The target is a bacterial nucleotidyltransferase domain-containing protein.

Target sequence: MEIIEVEKVDEDLLDQIKEIIVSSINPQKIILFGSHAYGNPHKGSDIDILVVVDQLYGSRREMRIKIRRLLRKYLIAKDIIIATVEDLEEWKNVPQAFLTQIIEKGRVLYER

Starting nanobody, numbered sequentially along the chain: QVQLQESGGGSVQAGGSLKLSCAASGRTDDVHAMGWFRQAPGQDREFVATIIRAGYSNYADSVKGRFTISRDNAKNTGYLQMNSLKPEDTAVYYCAADDDWGGYPNGNYKYWGQGTQVTVSS

Backbone model:
């Protein structure tokens, strides 16, 4: 496996990550959040990604591990969060909920 | 499993400051949310603050503007900076962590530390 050192999180990297997740998981939506979406990221900042699926295949933990493994060639810290469409509906009217904050403030990388 | 170890507690005069630390070890990939709770003698445990890996945080109304939660993901360590301390802040402070943050910041947490005493004298 070829390891890719990540100097900067740029549009090409985000497109590559998006394509890998879409082809393997078939998500409903992918959202970039955290410092790379609306902060001042520094070297070593996590890339923070919410993956929204119609339903879970196994547990959230199992799906997070799968995605981290698909992206392991990129040498950058990764924060992967899994939510279902039902989770988003449940919390949509709760402004303090973390999922609601991510949806409202994040950057959509993919939506089908 | 995740193990949590608090440090930094102690005694201070009202108006003083303390910084609590919580070091996580074990399956630290399972640490999505970190939180601080407190319990005074004869009281129910009270939510204080929480933070997720991306840095989003929430606070109880009683501590807003005085306490700051933060984390260093590379060190798997969370922090609670407590300023302008009052006698009513006297409690055992517990670090908590969870692998399923469920959307709301003050939910149930799966992992808990042993607690560290904070005492604020008038």
């Amino acid at each position: 496996m070829e390891i890719i050192e990540v100097e900067k999180v740029d549009e090409d990297l985000l497109d590559q990550i998006k394509e890998i997740i879409v082809s393997s998981i078939n998500p409903q939506k992918i959202i970039l959040f955290g410092s790379h979406a609306y902060g001042n990221p520094h070297k070593g900042s996590d890339i923070d990604i919410l993956v929204v699926v119609d339903q879970l295949y196994g547990s959230r933990r199992e799906m997070r591990i799968k995605i981290r493994r698909l992206l392991r060639k990129y040498l950058i810290a990764k924060d992967i969060i899994i939510a279902t469409v039902e989770d988003l509906e449940e919390w949509k009217n709760v402004p303090q909920a973390f999922l609601t904050q991510i949806i409202e403030k994040g950057r959509v990388l993919y939506e089908r | 499993q995740v193990q949590l170890q608090e440090s930094g507690g102690g005694s201070v005069q009202a108006g003083g400051s303390l910084k609590l630390s919580c070091a996580a070890s074990g399956r630290t990939d399972d640490v999505h949310a970190m939180g601080w709770f407190r319990q005074a003698p004869g009281q129910d445990r009270e939510f204080v603050a929480t933070i997720i890996r991306a840095g989003y945080s929430n606070y109880a109304d009683s501590v807003k503007g005085r306490f700051t939660i933060s984390r260093d993901n590379a060190k798997n360590t969370g922090y609670l900076q407590m300023n302008s301390l009052k006698p009513e802040d006297t409690a055992v402070y517990y670090c908590a962590a969870d692998d399923d943050w469920g959307g709301y910041p003050n939910g149930n947490y799966k992992y808990w530390g042993q607690g560290t005493q904070v005492t604020v004298s008038s």

All structures and changes in binding described here are predictions, not measurements.

## Mutant 1: Asp30His

The binder's Asp30, in CDR1, forms a salt bridge with Arg61 on a target helix. Introducing Asp30His is a predicted setback for binding, so the starting design remains the reference. The mutant has no reliable pose. Histidine lacks the negative charge, which probably matters beside an arginine.

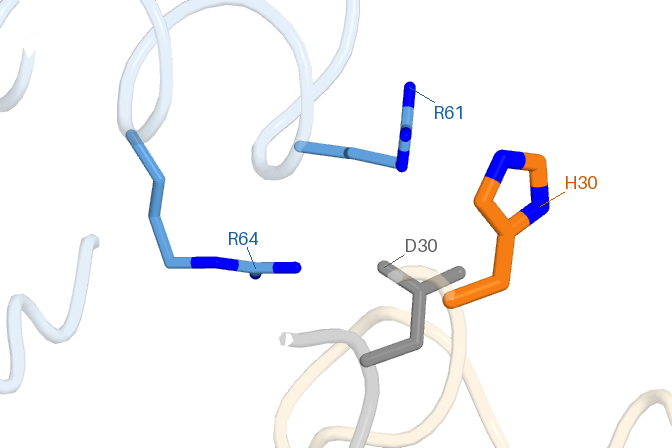
Asp30His near target Arg61 and Arg64, with the old side chain gray, the new one orange and target residues blue. Each close-up shows one of several predicted models, with close polar atoms joined by dashes; the text goes by what most predictions agree on, which may be fewer bonds.

## Mutant 2: Asn58Gly

In CDR2, Asn58 only grazes the target's Gln96, Phe98 and Gln101. With Asn58Gly, predicted binding comes out far weaker than for the reference. The placement becomes uncertain. Such light contacts hardly explain the loss, though glycine may make this segment too flexible.

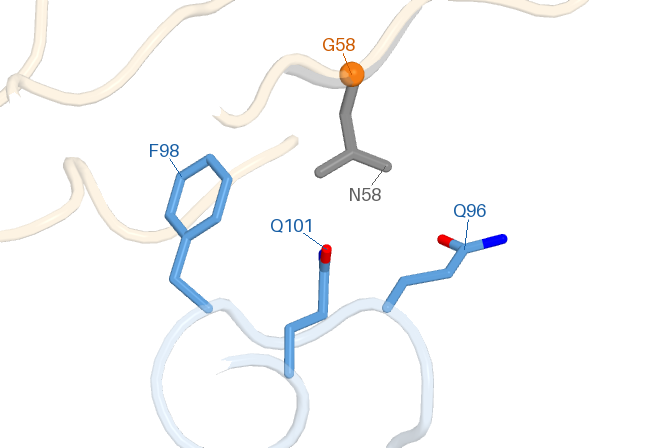
Asn58Gly, overlaid on the earlier pose, with target Gln96, Phe98 and Gln101.

## Mutant 3: Gly102Arg

Gly102, in CDR3, just brushes the target's Trp91. With Gly102Arg, the modelled hold on the target tightens, and this mutant becomes the reference. The arginine forms a salt bridge with target Asp87 and packs against target Arg60 despite their like charges. Reaching this helical surface, which glycine cannot do, probably accounts for the gain.

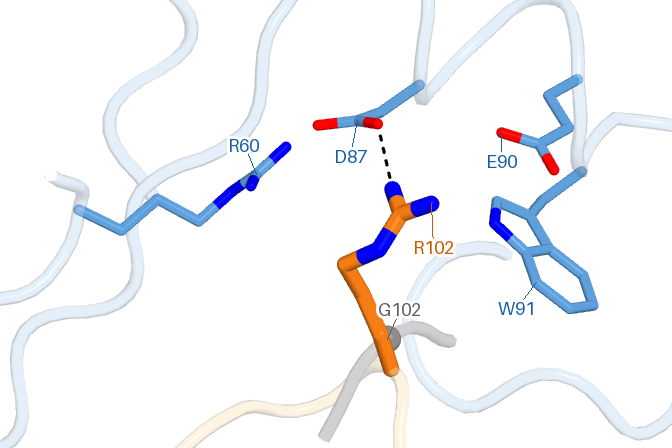
Gly102Arg with target Arg60, Asp87, Glu90 and Trp91.

## Mutant 4: Arg27Tyr and Asn58Arg

Arg27, in CDR1, lies near the like-charged target Arg61, while Asn58 now hydrogen-bonds to the backbone of target Gln96. In the prediction, Arg27Tyr with Asn58Arg seems to hurt binding badly, and both are dropped. No dependable pose emerges. Losing the asparagine's bond may outweigh any relief of repulsion, but neither edit is tested alone.

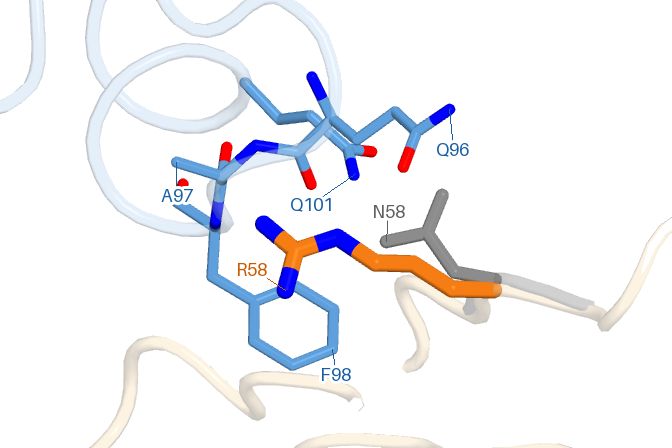
Asn58Arg, overlaid on the earlier pose, with target Gln96, Ala97, Phe98 and Gln101.

## Mutant 5: Ile51Gln and Tyr104Asp

Ile51, in CDR2, skims the target's Phe98, and Tyr104, in CDR3, packs against target Gln96 and Phe98. The mutant carrying Ile51Gln and Tyr104Asp is predicted to fall far short of the reference. Its position on the target is unresolved. Aspartate is probably a poor substitute for a ring against phenylalanine, and glutamine could disturb the nanobody's own packing.

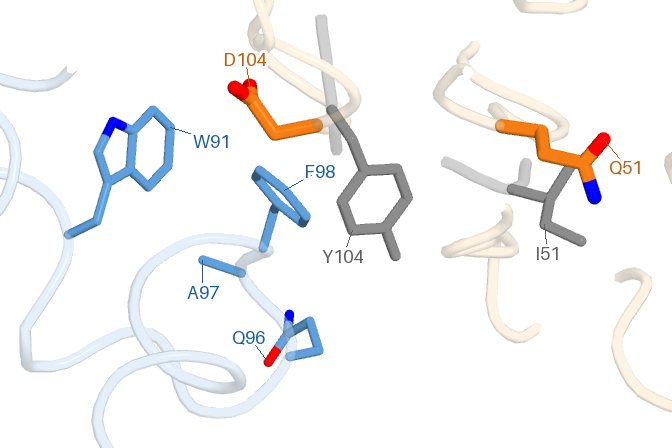
Tyr104Asp and Ile51Gln with target Trp91, Gln96, Ala97 and Phe98.

## Mutant 6: Ile51Thr, Ser57Tyr and Arg102Gly

Ile51 and Ser57, both in CDR2, lightly touch the target's Phe98, and Ser57 also its Gln101. Arg102 contacts target Arg60 and Asp87. According to the prediction, this triple mutant binds far worse than the reference. Thr51 and Tyr57 stay peripheral, while Gly102 makes no lasting contact. Undoing the earlier gain probably contributes, although the other edits may add to the loss.

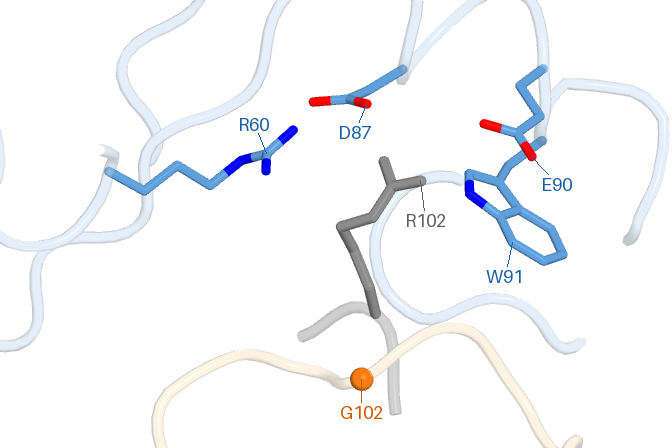
Arg102Gly with target Arg60, Asp87, Glu90 and Trp91.

## Mutant 7: Ile52Trp and Tyr56Glu

In CDR2, Ile52 rests on the target's Phe98. Tyr56 nestles among target Phe33, Gly34, Tyr38, Phe98, Gln101 and Ile102, hydrogen-bonding to the Gly34 backbone. Together, Ile52Trp and Tyr56Glu are a predicted setback for binding and are discarded. Trp52 still meets Phe98, but Glu56 has only a hydrogen bond to Tyr38 and packing on Phe98. A carboxylate probably fills this aromatic pocket poorly.

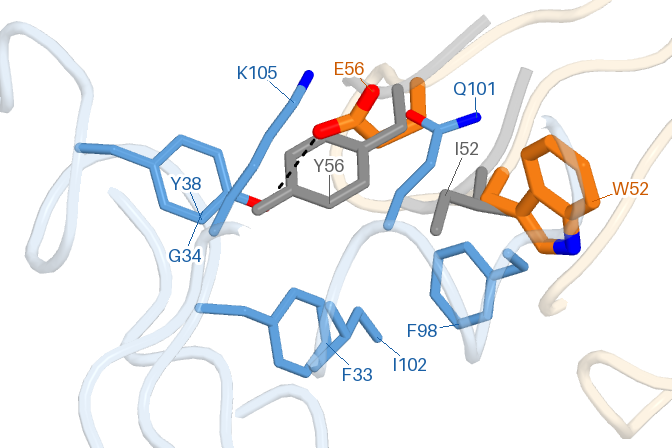
Tyr56Glu and Ile52Trp with target Phe33, Gly34, Tyr38, Phe98 and Ile102.

## Mutant 8: Ile52Thr and Ala54Ser

Ile52 packs on the target's Phe98, and nearby Ala54 on its Phe33 and Asp48. With Ile52Thr and Ala54Ser, computed binding comes out weaker than for the reference. Both positions keep their partners, but the binder's Thr50 leaves Phe98. Its Tyr56 loses Phe33 and trades the Gly34 backbone bond for one to target Gln96. The more polar pair may shift how CDR2 sits.

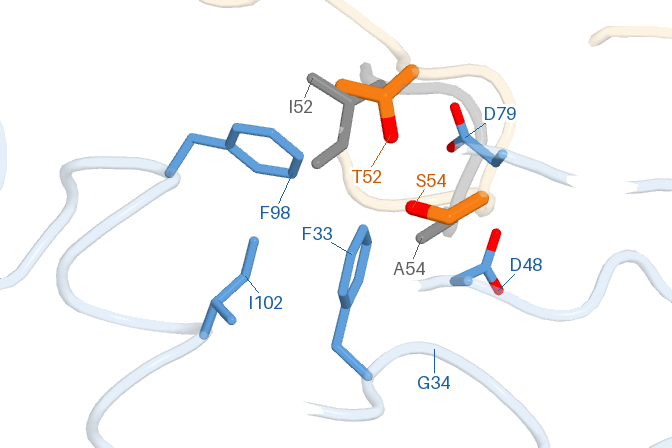
Ala54Ser and Ile52Thr with target Phe33, Asp48 and Phe98.

## Mutant 9: Asn58Tyr and Arg102Leu

Asn58 bonds to the backbone of target Gln96, and Arg102 engages target Arg60 and Asp87. With Asn58Tyr and Arg102Leu, the modelled hold loosens sharply, so the reference stands. Tyr58 packs on target Gln96 and Phe98 without the hydrogen bond, and Leu102 merely grazes Phe98. The binder's Arg53 also loses its salt bridge to target Asp46, and Tyr56 loses target Gly34, suggesting that CDR2 is displaced.

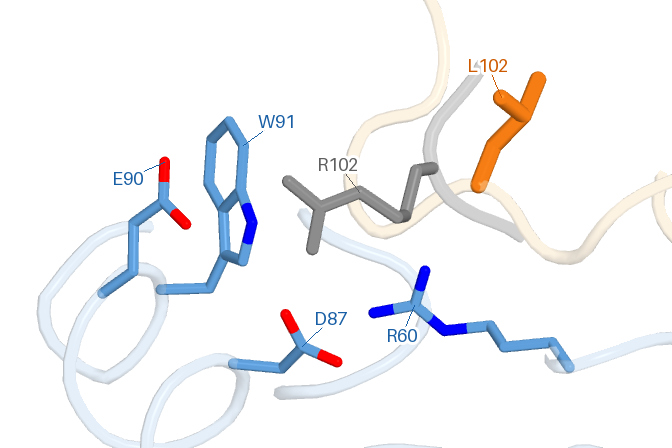
Arg102Leu with target Arg60, Asp87, Glu90 and Trp91.

## Mutant 10: Asp29Ser and His32Leu

In CDR1, Asp29 brushes the target's Arg68, and His32 hydrogen-bonds to its Asp79. In the prediction, Asp29Ser with His32Leu seems to help binding, making this the new reference. Ser29 grazes target Arg64, and Leu32 packs against it. Leucine may suit the hydrocarbon stretch of that arginine, though the credit cannot be divided between the edits.

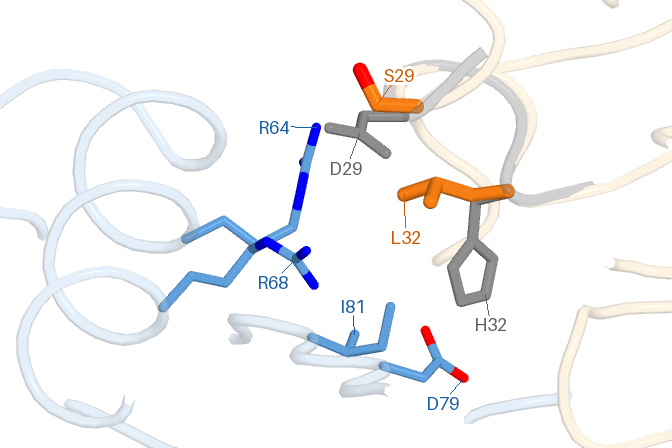
His32Leu and Asp29Ser with target Arg64, Arg68, Asp79 and Ile81.

## Mutant 11: Ile52Leu and Arg102Pro

Ile52 lies against the target's Phe98. Arg102 now packs on target Arg60, Asp87 and Leu99, keeping its salt bridge. The mutant with Ile52Leu and Arg102Pro is predicted to underperform the reference by a wide margin. Both new residues pack on Phe98, leaving position 102 without its former partners. Proline may bend CDR3 unfavorably, and new contacts from the binder's Asp99 and Asp100 do not compensate.

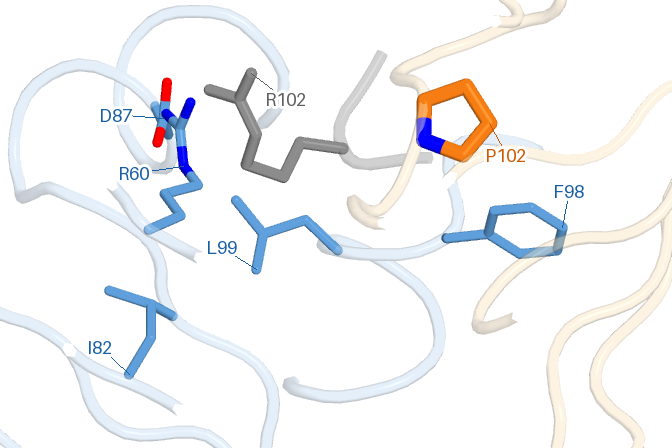
Arg102Pro with target Arg60, Asp87, Phe98 and Leu99.

## Mutant 12: Ser57Ala and Arg102Leu

Ser57 skims the target's Phe98 and Gln101, while Arg102 reaches its Arg60, Asp87 and Leu99. According to the prediction, this mutant binds about as well as the reference, which is retained. Ala57 remains peripheral. Leu102 packs on target Arg60, Ala83 and Asp87, with a backbone hydrogen bond to Leu99, and the binder's Asp100 gains a salt bridge to Arg60. These contacts may replace the arginine's salt bridge, which casts suspicion on Asn58Tyr in mutant 9.

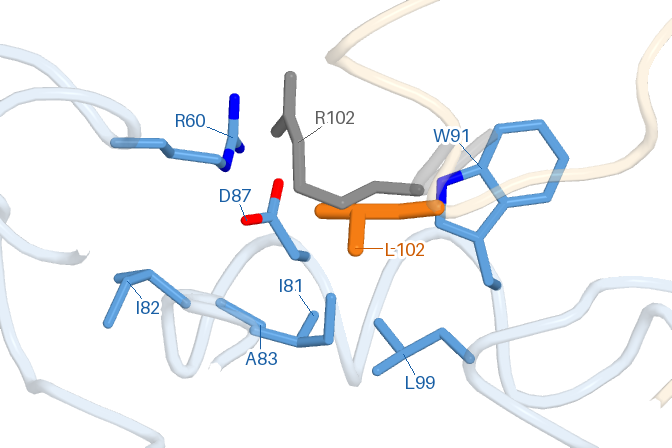
Arg102Leu with target Arg60, Ala83, Asp87 and Leu99.

## Mutant 13: Tyr56Arg and Ser57Arg

Tyr56 fills the pocket lined by target Phe33, Tyr38 and Phe98, and Ser57 sits at its edge. Introducing Tyr56Arg and Ser57Arg is a major predicted setback, and neither is kept. The model finds no convincing pose. As with glutamate, a charged side chain probably cannot replace the tyrosine ring.

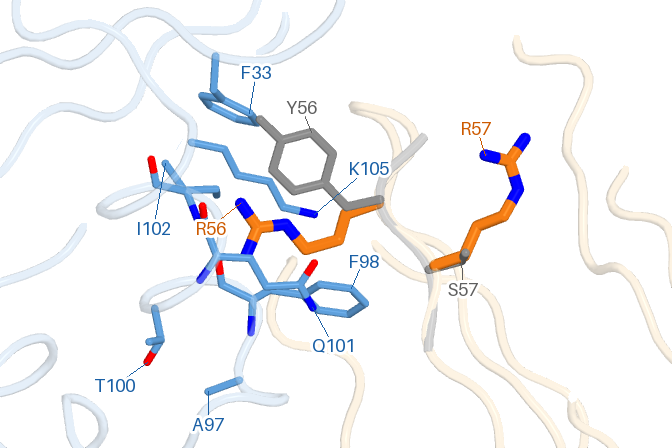
Tyr56Arg and Ser57Arg, overlaid on the earlier pose, with target Phe33, Phe98, Gln101 and Lys105.

## Mutant 14: Ala33Ile, Arg102Leu and Gly103His

Ala33, in CDR1, has no persistent target contact. Arg102 meets target Arg60, Asp87 and Leu99, and Gly103 brushes target Trp91, Ala97 and Phe98. With these edits, predicted binding comes out stronger, and the mutant becomes the reference. Ile33 grazes Phe98, and His103 grazes Trp91. Leu102 packs on target Arg60, Ala83 and Leu99, its backbone bonding to Trp91. The binder's Asp99 and Asp100 gain salt bridges to target Arg61 and Arg60, respectively. CDR3 may fit better overall, but no edit is isolated.

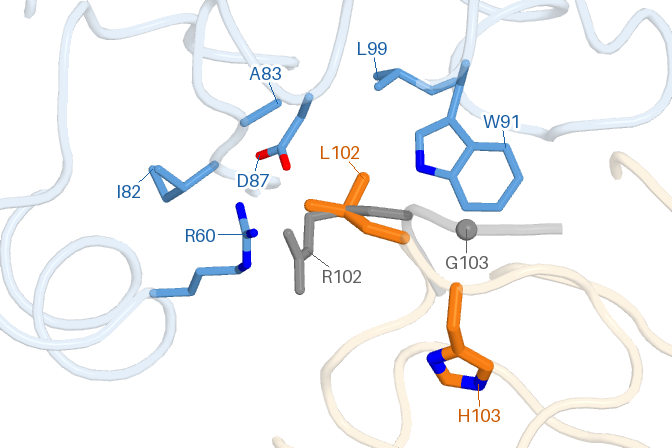
Arg102Leu and Gly103His with target Arg60, Ala83, Trp91 and Leu99.

## Mutant 15: Ser57Ala and Pro105Lys

Ser57 lightly touches the target's Phe98 and Gln101, while Pro105, in CDR3, now has no stable contact. With Ser57Ala and Pro105Lys, the modelled hold tightens, and both join the reference. Neither gains a partner, so the effect is probably indirect. The binder's Trp101 trades target Ile102 for Leu50 and Ala83, and His103 settles on target Trp91, although the Asp99 and Asp100 salt bridges disappear. Removing proline may let CDR3 rearrange.

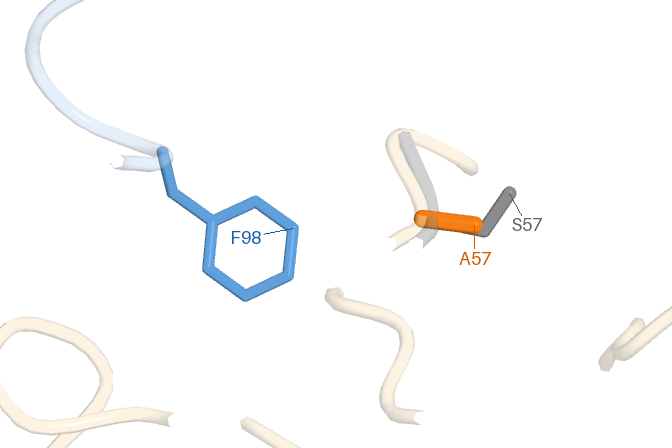
Ser57Ala with target Phe98.

## Mutant 16: Arg53Thr

Arg53, in CDR2, forms a salt bridge with the target's Asp46 and packs on its Asp79. In the prediction, Arg53Thr seems to hurt binding severely, so arginine stays. Thr53 hydrogen-bonds to Asp79 but no longer reaches Asp46. This acidic patch apparently calls for a long, positively charged side chain.

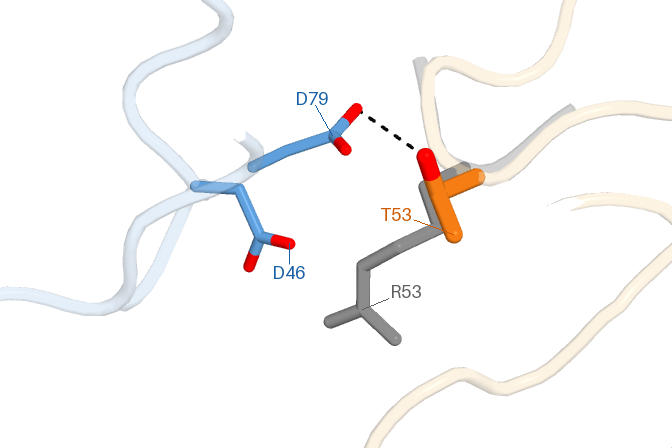
Arg53Thr with target Asp46 and Asp79.

## Mutant 17: Ser29Tyr

Ser29 now hydrogen-bonds through its backbone to the target's Arg64. The Ser29Tyr mutant is predicted to roughly match the reference and is not adopted. Tyr29 makes the same bond, which probably explains why the side chain matters little here.

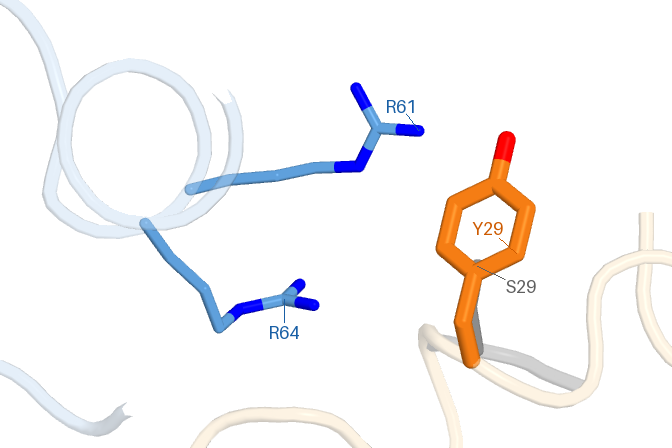
Ser29Tyr with target Arg61 and Arg64.

## Mutant 18: Asp30Asn, Thr50Glu and Tyr56Lys

Asp30 forms salt bridges with the target's Arg61 and Arg64. Thr50, in CDR2, packs on target Phe98, and Tyr56 occupies its aromatic pocket. According to the prediction, this mutant binds far worse than the reference. No trustworthy pose remains. Neutralizing Asp30 and placing charges beside Phe98 could each contribute.

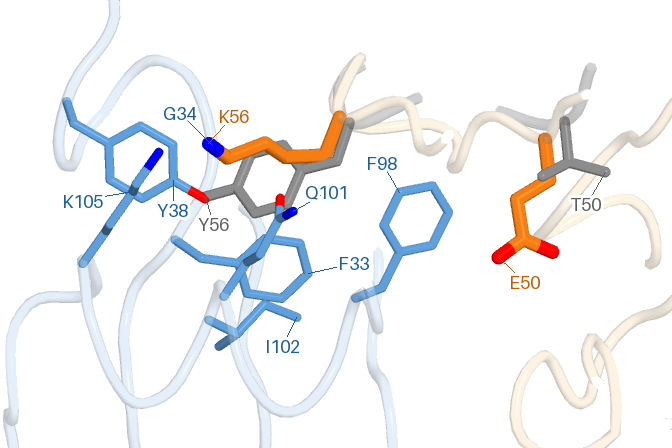
Tyr56Lys and Thr50Glu with target Phe33, Tyr38, Phe98 and Lys105.

## What the target wants

The best design is mutant 15, which has a confidently modelled interface and is predicted to bind far better than the start. It carries Asp29Ser, His32Leu, Ala33Ile, Ser57Ala, Gly102Leu, Gly103His and Pro105Lys.

Final sequence: QVQLQESGGGSVQAGGSLKLSCAASGRTSDVLIMGWFRQAPGQDREFVATIIRAGYANYADSVKGRFTISRDNAKNTGYLQMNSLKPEDTAVYYCAADDDWLHYKNGNYKYWGQGTQVTVSS

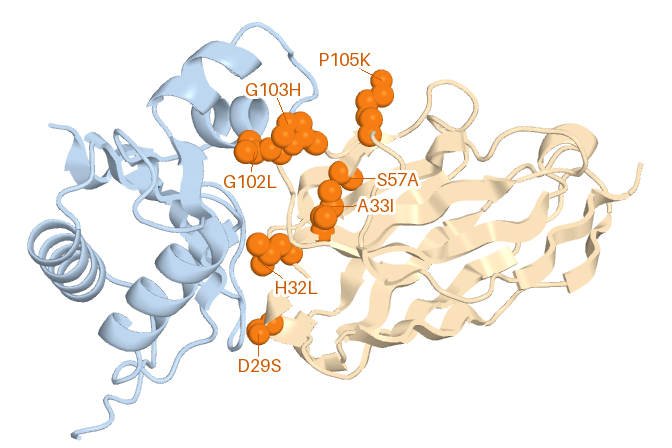
The final complex, with the target pale blue, the binder pale orange and side chains that differ from the start as orange spheres.

The predictions favor a binder that surrounds the target's Phe98 with uncharged side chains: Ile33, Thr50, Ile52, Tyr56, Asn58, Trp101 and Tyr104. Tyr56 offers both a ring and hydrogen bonding to the pocket at target Gly34 and Tyr38, and Asn58 bonds to the backbone of target Gln96. Trp101, never edited, covers a hydrophobic patch that includes target Ile81 and Leu99.

Around this core, the predictions favor complementary charges: Arg53 facing target Asp46, and Asp30 facing target Arg61 and Arg64, with Leu32 packed alongside. Position 102 can take arginine or leucine, given suitable neighbors, and position 29 accepts serine or tyrosine.

They disfavor removing the charge at binder position 30 or 53 and replacing Asn58. Charged residues at 50, 56 or 104 and glycine or proline at 102 also look best avoided, though that evidence comes mostly from combined edits.